# Fitting a nanobody to a charged, partly oily helical surface

How do you grip a surface that is both greasy and charged? This site on an OmpA family protein from *Catalinimonas alkaloidigena* sets exposed aromatic rings among lysines and aspartates, along a helical stretch and its neighboring loops. Covering the rings keeps them away from water, but burying the charges beside them is costly unless they get polar partners.

The binder is a 121-residue nanobody, numbered sequentially along its chain rather than by an antibody scheme. Every structure and every effect on binding described here comes from computation, not from an experiment.

Target sequence: MGIFQFVLMVSLWFSGGKQGEAKVPTNRSDAMPIVEFQYGTTDLTEAGEQTLGQLGNYLRDSLDPAHFRFVLYSEISEKELKQDQFLDYKRCKVVIDALKKTGVESDLFMMRDSYVNNSIKASGVMYYVMGE

Starting nanobody: QVQLVESGGGLVQAGGSLRLSCAASGFTLKDYLPAWYRQAPGKEREWVAAIDGDGYLTRYADSVKGRFTISRDNAKNTVYLQMNSLKPEDTAVYYCNVQPVYSSRGGLQYWGQGTQVTVSA

The predicted pose of the binder on its target:
Amino acid sequence: MGIFQFVLMVSLWFSGGKQGEAKVPTNRSDAMPIVEFQYGTTDLTEAGEQTLGQLGNYLRDSLDPAHFRFVLYSEISEKELKQDQFLDYKRCKVVIDALKKTGVESDLFMMRDSYVNNSIKASGVMYYVMGE
Amino acid sequence: QVQLVESGGGLVQAGGSLRLSCAASGFTLKDYLPAWYRQAPGKEREWVAAIDGDGYLTRYADSVKGRFTISRDNAKNTVYLQMNSLKPEDTAVYYCNVQPVYSSRGGLQYWGQGTQVTVSA
């Protein structure tokens, strides 16, 4: 996956006729670990399960959907997407489903377009908090 | 038995609209990712649109973005494809597809038999 496809995916996130949308954070590695998945699947690694548990605790205790959104996106390889062109979206749904089971409110979540990176050592779901 | 049945195809003039339906029976769409594909004569089958059970995941091929809208009605266990501003290039057999979201489910895909869409100039 090259720079062109990365730009295209980011452009899809920012494109459209919507004005006044909340700013997207510029730091993709902010503080929180990736929710890691086993290569080419929607199965979590042990590290991913641990991260997801910690995230659930944080989200239940810390965020009010009236003022914040939890934004998810996949960091994923082109090779994985060629095997399953929807793997990125499926992984986000797995994370959301798991968080909802722990009591996190369902209207907290937003998804954005995936970040495709062919040099990644671990693929999974990235996240950040977006304020009003 | 698992079954997907497409309907709503037909002949329409360029610029017109059609609404395709895909009714699922023998399972619920909840843990699946429904999608539409199409295949024009002499071409490979291509993906058109996808949606999940919660509606958070909609995705479109570039060639149809802004013209087609995928949706679902969970009470009817049915997926729809609203096709607006149709072009002759959209002429194809349209297929409904479902695949599991969770890898641990063992991933058989299911396909309908297709519905013909023909767009005249």

In the starting model, the nanobody's CDR2 loop lies against target Y89 and K93, while CDR3 reaches from the helix to the target loop around T42. Each variant mutates the best design so far and is compared with it.

## 1. Y102V

Does Y102V, in CDR3, raise predicted binding?

Result: It doesn't; it lowers it.

Binder Y102 rests against target V94 and hydrogen-bonds to target D97. Valine is much shorter and has no hydroxyl, so it probably cannot do both jobs. The variant has no reliable modelled placement, which leaves its new contacts unknown.

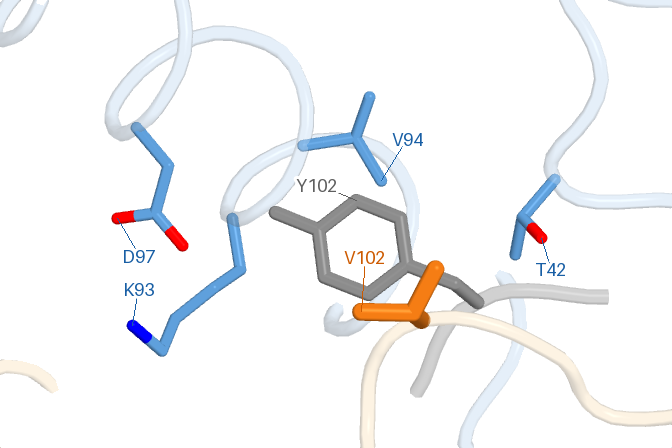
Y102V near target T42, K93, V94 and D97, with the old side chain gray, the new one orange and target residues blue. Dashes in these pictures mark polar contacts in a single prediction; the text goes by what most predictions agree on, which may be fewer bonds.

## 2. Y102D

Suppose that tyrosine becomes aspartate, Y102D. Would the nanobody be predicted to bind more poorly?

Result: Yes, more poorly.

Again the complex is too uncertain to read. Aspartate is polar, but it would replace a hydrogen-bond donor with a negative charge near target D97, and it offers little surface to target V94. The tyrosine stays.

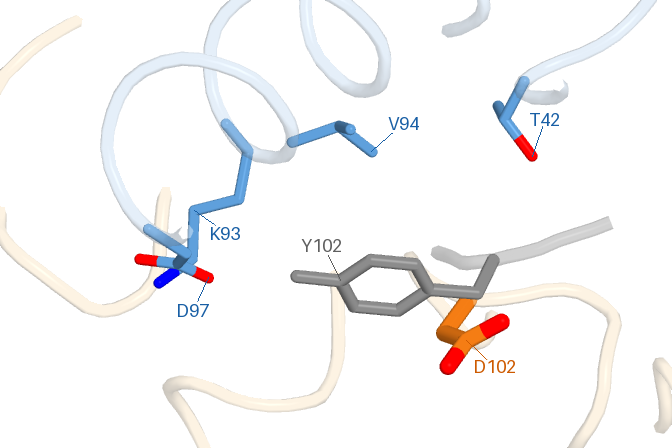
Y102D with target T42, K93, V94 and D97.

## 3. A50F

What's the predicted binding verdict on A50F, in CDR2?

Result: Indifferent, with no real change.

Binder A50 touches target F86, and phenylalanine reaches both F86 and Y89. Elsewhere, binder Y56 picks up target I96 and binder Q99 picks up F86, while binder S103 loses its packing against target T41. The ring fits, but the added contacts bring no clear benefit, so alanine is retained.

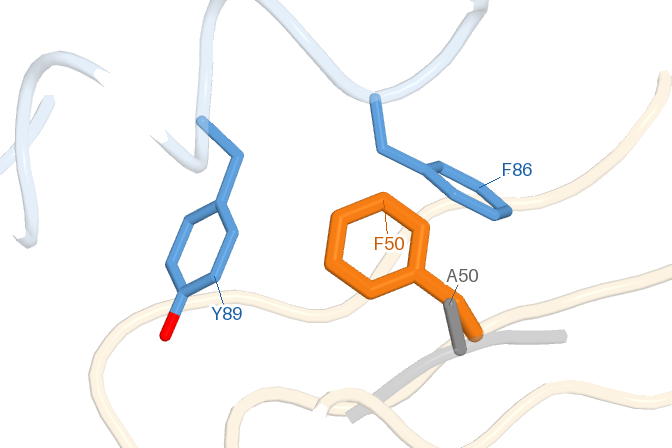
A50F beside target F86 and Y89.

## 4. P100M+S104G

Does the CDR3 pair P100M+S104G strengthen predicted binding?

Result: No, it weakens it.

Binder P100 hydrogen-bonds through its backbone to target K90, and binder S104 only grazes target D43. Removing a proline and adding a glycine both tend to loosen a loop, which might explain why this variant finds no dependable position. Neither mutation can be blamed individually.

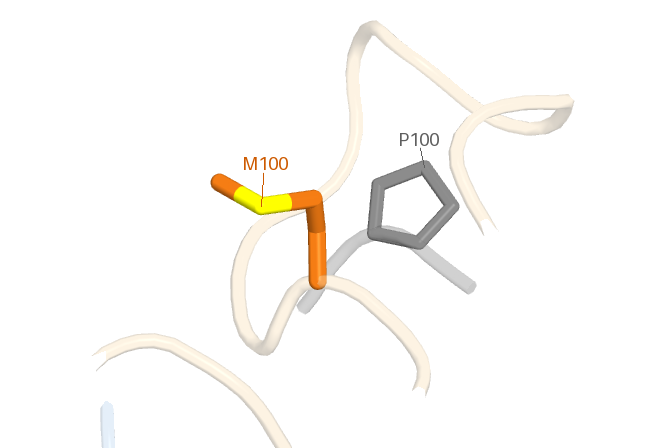
P100M, with no target residue near enough to be drawn.

## 5. L57H

Suppose CDR2 carries L57H. Would that make a poorer binder in the prediction?

Result: Yes, a poorer one.

Binder L57 nestles against target Y89 and M111, both largely nonpolar. Histidine brings ring nitrogens that need hydrogen-bond partners, plausibly a poor match for this patch. The model cannot place the variant with confidence, and leucine remains.

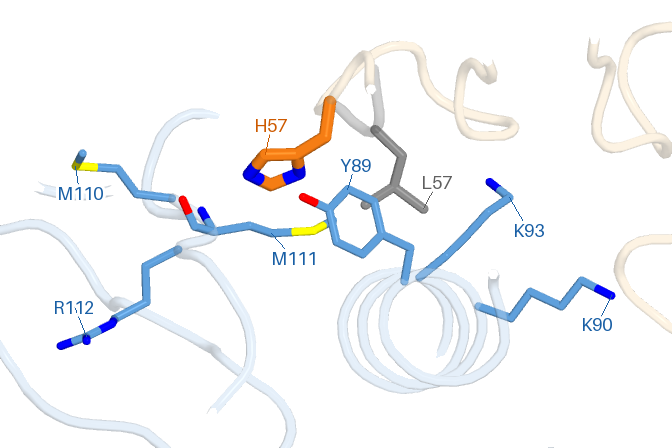
L57H, overlaid on the earlier design's pose, with target Y89, K90, K93, M110, M111 and R112.

## 6. D54E

What's the verdict on D54E, in CDR2?

Result: Favorable, with stronger predicted binding.

Binder D54 forms salt bridges with target K93 and K100 while sitting near the like-charged target D97. Glutamate keeps the charge and adds one carbon of reach. Yet in this model E54 shows neither salt bridge and remains close to D97, and binder R105 now approaches target K101, another like-charge pairing. These contacts don't explain the gain. D54E joins the best design so far.

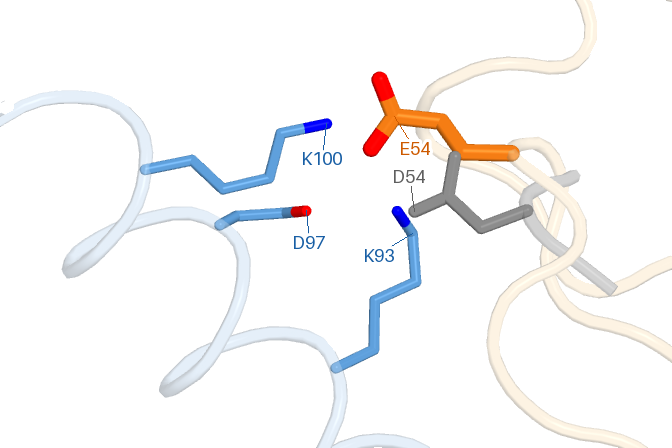
D54E among target K93, D97 and K100.

## 7. Y102L

With E54 in place, does Y102L raise predicted binding?

Result: It doesn't; it lowers it sharply.

Leucine is larger than valine and could in principle cover target V94, but it cannot replace the tyrosine's hydrogen bond to target D97. No trustworthy complex emerges. An oily side chain alone seems insufficient here.

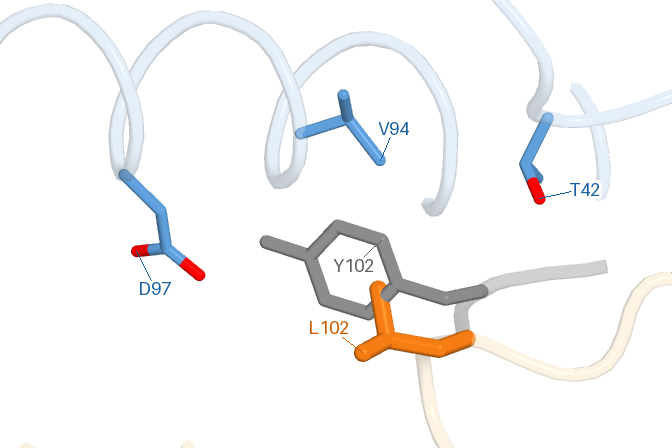
Y102L with target T42, V94 and D97.

## 8. Y56G

Suppose Y56G is present in CDR2. Would predicted binding suffer?

Result: Yes, severely.

In the best design so far, binder Y56 lies against target K100 and hydrogen-bonds to it. Glycine removes the entire side chain and makes the backbone more flexible. Either effect could contribute, though the variant's placement is too uncertain to show which.

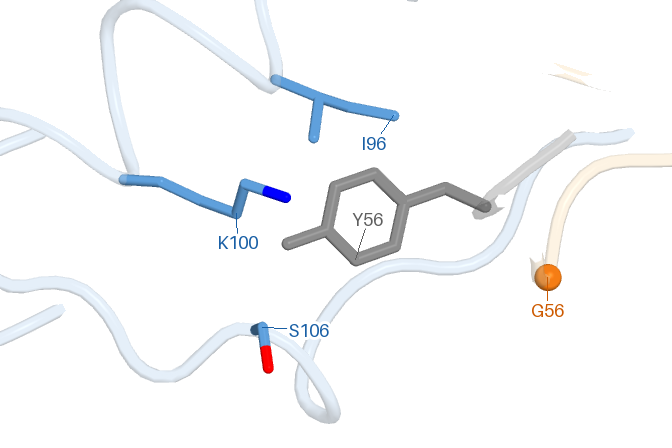
Y56G near target I96, K100 and S106.

## 9. Y102F

What's the verdict on Y102F, which removes only the tyrosine's hydroxyl?

Result: Unfavorable, with much weaker predicted binding.

Phenylalanine preserves the ring that meets target V94 but has nothing to donate to target D97, and the model no longer settles on a convincing arrangement. Together with valine, aspartate and leucine, this suggests that position 102 needs a hydrogen-bond donor held at a tyrosine's reach.

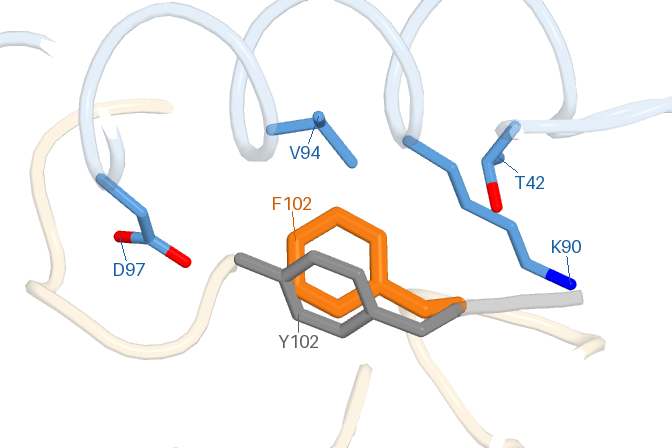
Y102F, superposed on the earlier design's pose, with target T42, K90, V94 and D97.

## 10. Y32F+T58P

Does Y32F+T58P, spanning CDR1 and CDR2, improve predicted binding?

Result: No, it reduces it greatly.

Binder Y32 only brushes target K93, and binder T58 has marginal contact with target Y89 and M111. Such light contacts don't account for the loss, and the variant has no reliable pose to inspect. Proline might distort the backbone beside binder L57, but the two mutations are not separated here.

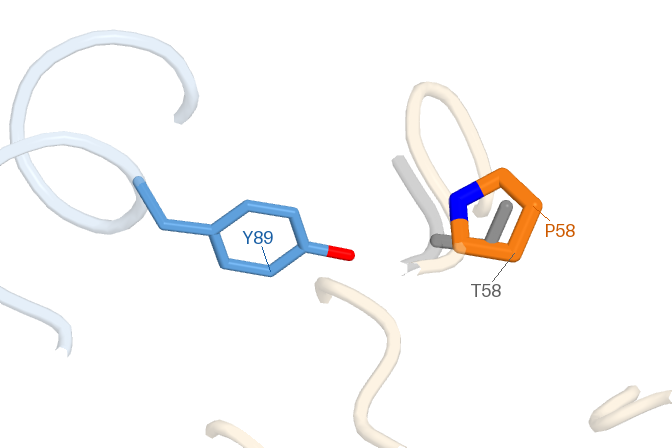
T58P, laid over the earlier design's pose, near target Y89.

## 11. Q99W+Y102F

Suppose CDR3 carries Q99W+Y102F. Would this be a poorer binder in the model?

Result: Yes, a far poorer one.

Binder Q99 touches and hydrogen-bonds to target K90, while binder Y102 bonds to target D97. Both polar side-chain links are put at risk, and the resulting placement is uncertain. Since Y102F alone already causes a large predicted loss, we learn little about tryptophan except that it offers no rescue.

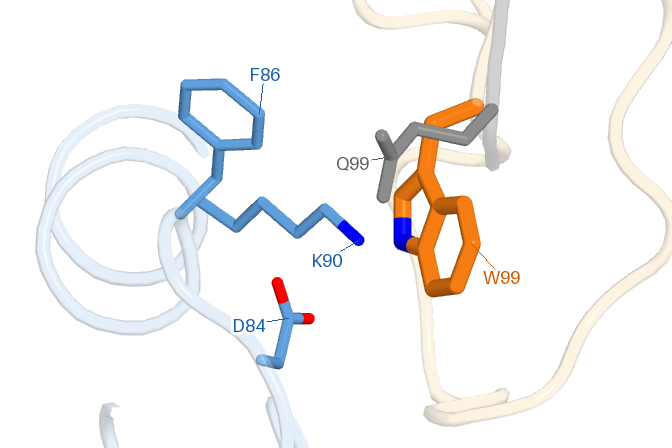
Q99W, overlaid on the earlier design's pose, with target D84, F86 and K90.

## 12. L57F

What's the verdict on L57F, in CDR2?

Result: Favorable, with tighter predicted binding.

By now binder L57 contacts target Y89, C92, K93, I96 and M111, with a backbone hydrogen bond to Y89. Phenylalanine concentrates instead on target F86 and Y89. A nonpolar ring may suit this aromatic pair better than either leucine or the more polar histidine.

The surroundings shift too. Binder W47 gains contact with target Q85, binder Y56 bonds to the backbone of target S106, and binder D52 trades its backbone hydrogen bond to Y89 for a side-chain one. Binder K30 loses a backbone bond to K93, and binder R105 moves away from target K101. L57F is carried forward.

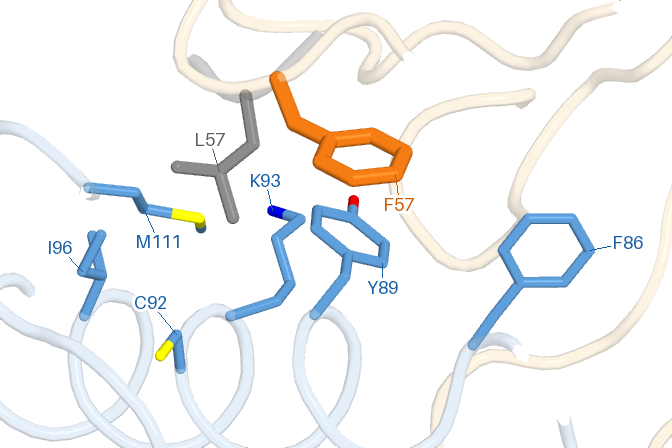
L57F with target F86, Y89, C92, K93, I96 and M111.

## 13. P34M+S103H

Does P34M+S103H, in CDR1 and CDR3, raise predicted binding?

Result: It does.

Binder S103 touches target T41 and hydrogen-bonds to target T42. Histidine keeps the backbone bond to T42, lies against both threonines, and reaches target D84 with a new hydrogen bond, a good use for a polar ring. Meanwhile binder V101 gains contact with target Y89, binder D52 loses its bond to Y89, and binder Q99 loses packing against target K90.

Binder position 34 has no persistent target contact before or after, but could influence loop shape, so the credit belongs to the pair. Both mutations are kept.

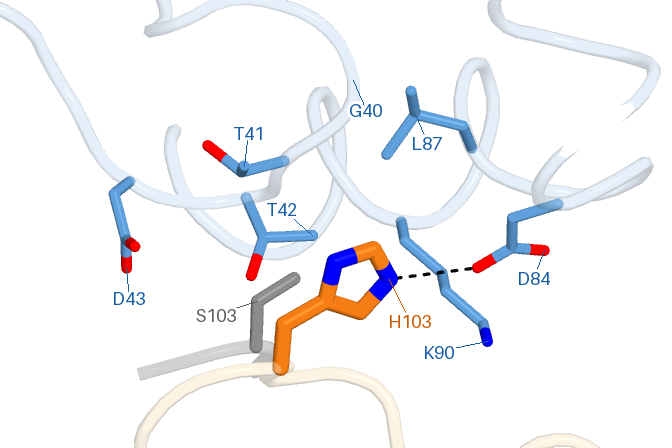
S103H near target T41, T42, D43, D84 and K90.

## 14. A50G

Suppose A50G trims CDR2 by one methyl group. Would predicted binding be poorer?

Result: Yes, much poorer.

Binder A50 sits against target F86, which glycine hardly reaches. Binder W47 also loses F86, and binder Y56 loses target I96. New contacts, including binder A35 with F86 and binder L33 with target K90, evidently don't compensate. Given that phenylalanine was tolerated earlier, this position seems to need some nonpolar side chain, with a methyl being enough.

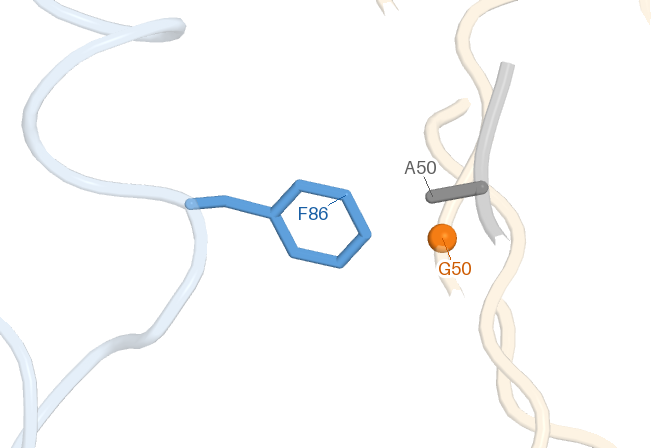
A50G beside target F86.

## 15. Y56R+R105K

What's the verdict on Y56R+R105K, in CDR2 and CDR3?

Result: Unfavorable, with weaker predicted binding.

Binder Y56 now covers target I96, F109 and M111 and bonds to the backbone of target S106. Arginine gives these up and puts a positive charge near target K100. Binder K105 sheds the arginine's like-charge approach to target K101 but makes no lasting contact.

Binder F57, R59 and V101 each lose a contact too, while binder D52 regains its bond to target Y89. Losing the tyrosine is a plausible cause, consistent with Y56G, though this pair doesn't isolate it.

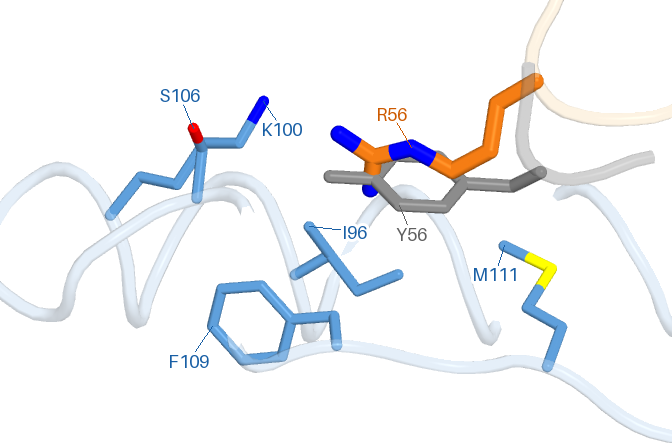
Y56R with target I96, K100, S106, F109 and M111.

## What this target wants

The best design overall carries P34M+D54E+L57F+S103H. It is predicted to bind far better than the starting nanobody, and its interface is modelled with confidence.

Final nanobody: QVQLVESGGGLVQAGGSLRLSCAASGFTLKDYLMAWYRQAPGKEREWVAAIDGEGYFTRYADSVKGRFTISRDNAKNTVYLQMNSLKPEDTAVYYCNVQPVYHSRGGLQYWGQGTQVTVSA

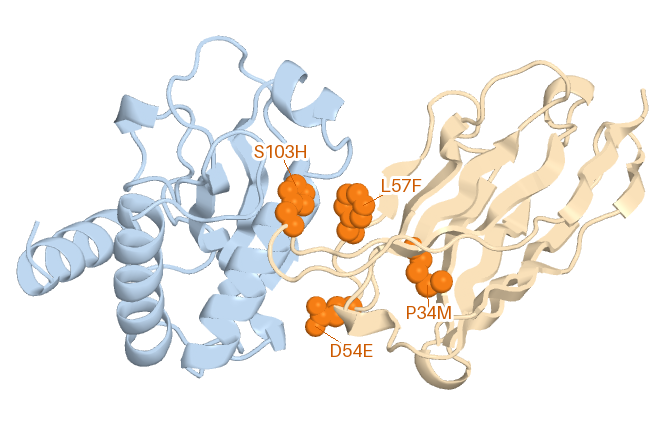
The whole final complex, with the target pale blue, the binder pale orange and side chains that differ from the start as orange spheres.

The predictions favor nonpolar cover over target F86 and Y89, supplied by binder L33, W47, A50 and F57. Position 57 does best with phenylalanine among the residues tried, while extra bulk at 50 brings no clear gain. Binder Y56 extends this cover to target I96, F109 and M111.

Around that patch, the models favor well-placed polar partners. Binder Y102 donates to target D97, and binder H103, introduced together with M34, reaches target T42 and D84. Binder Q99 and the P100 backbone hold target K90, and binder R59 pairs with target D88. Glutamate is preferred at binder position 54, and in the final model it does form salt bridges with target K93 and K100.

The changes to avoid, on these predictions, are replacing Y102 even with phenylalanine, stripping position 50 or 56 to glycine, and putting histidine at 57. A positive charge at 56 and proline changes at 58 or 100 also look risky, although each appears only alongside another mutation.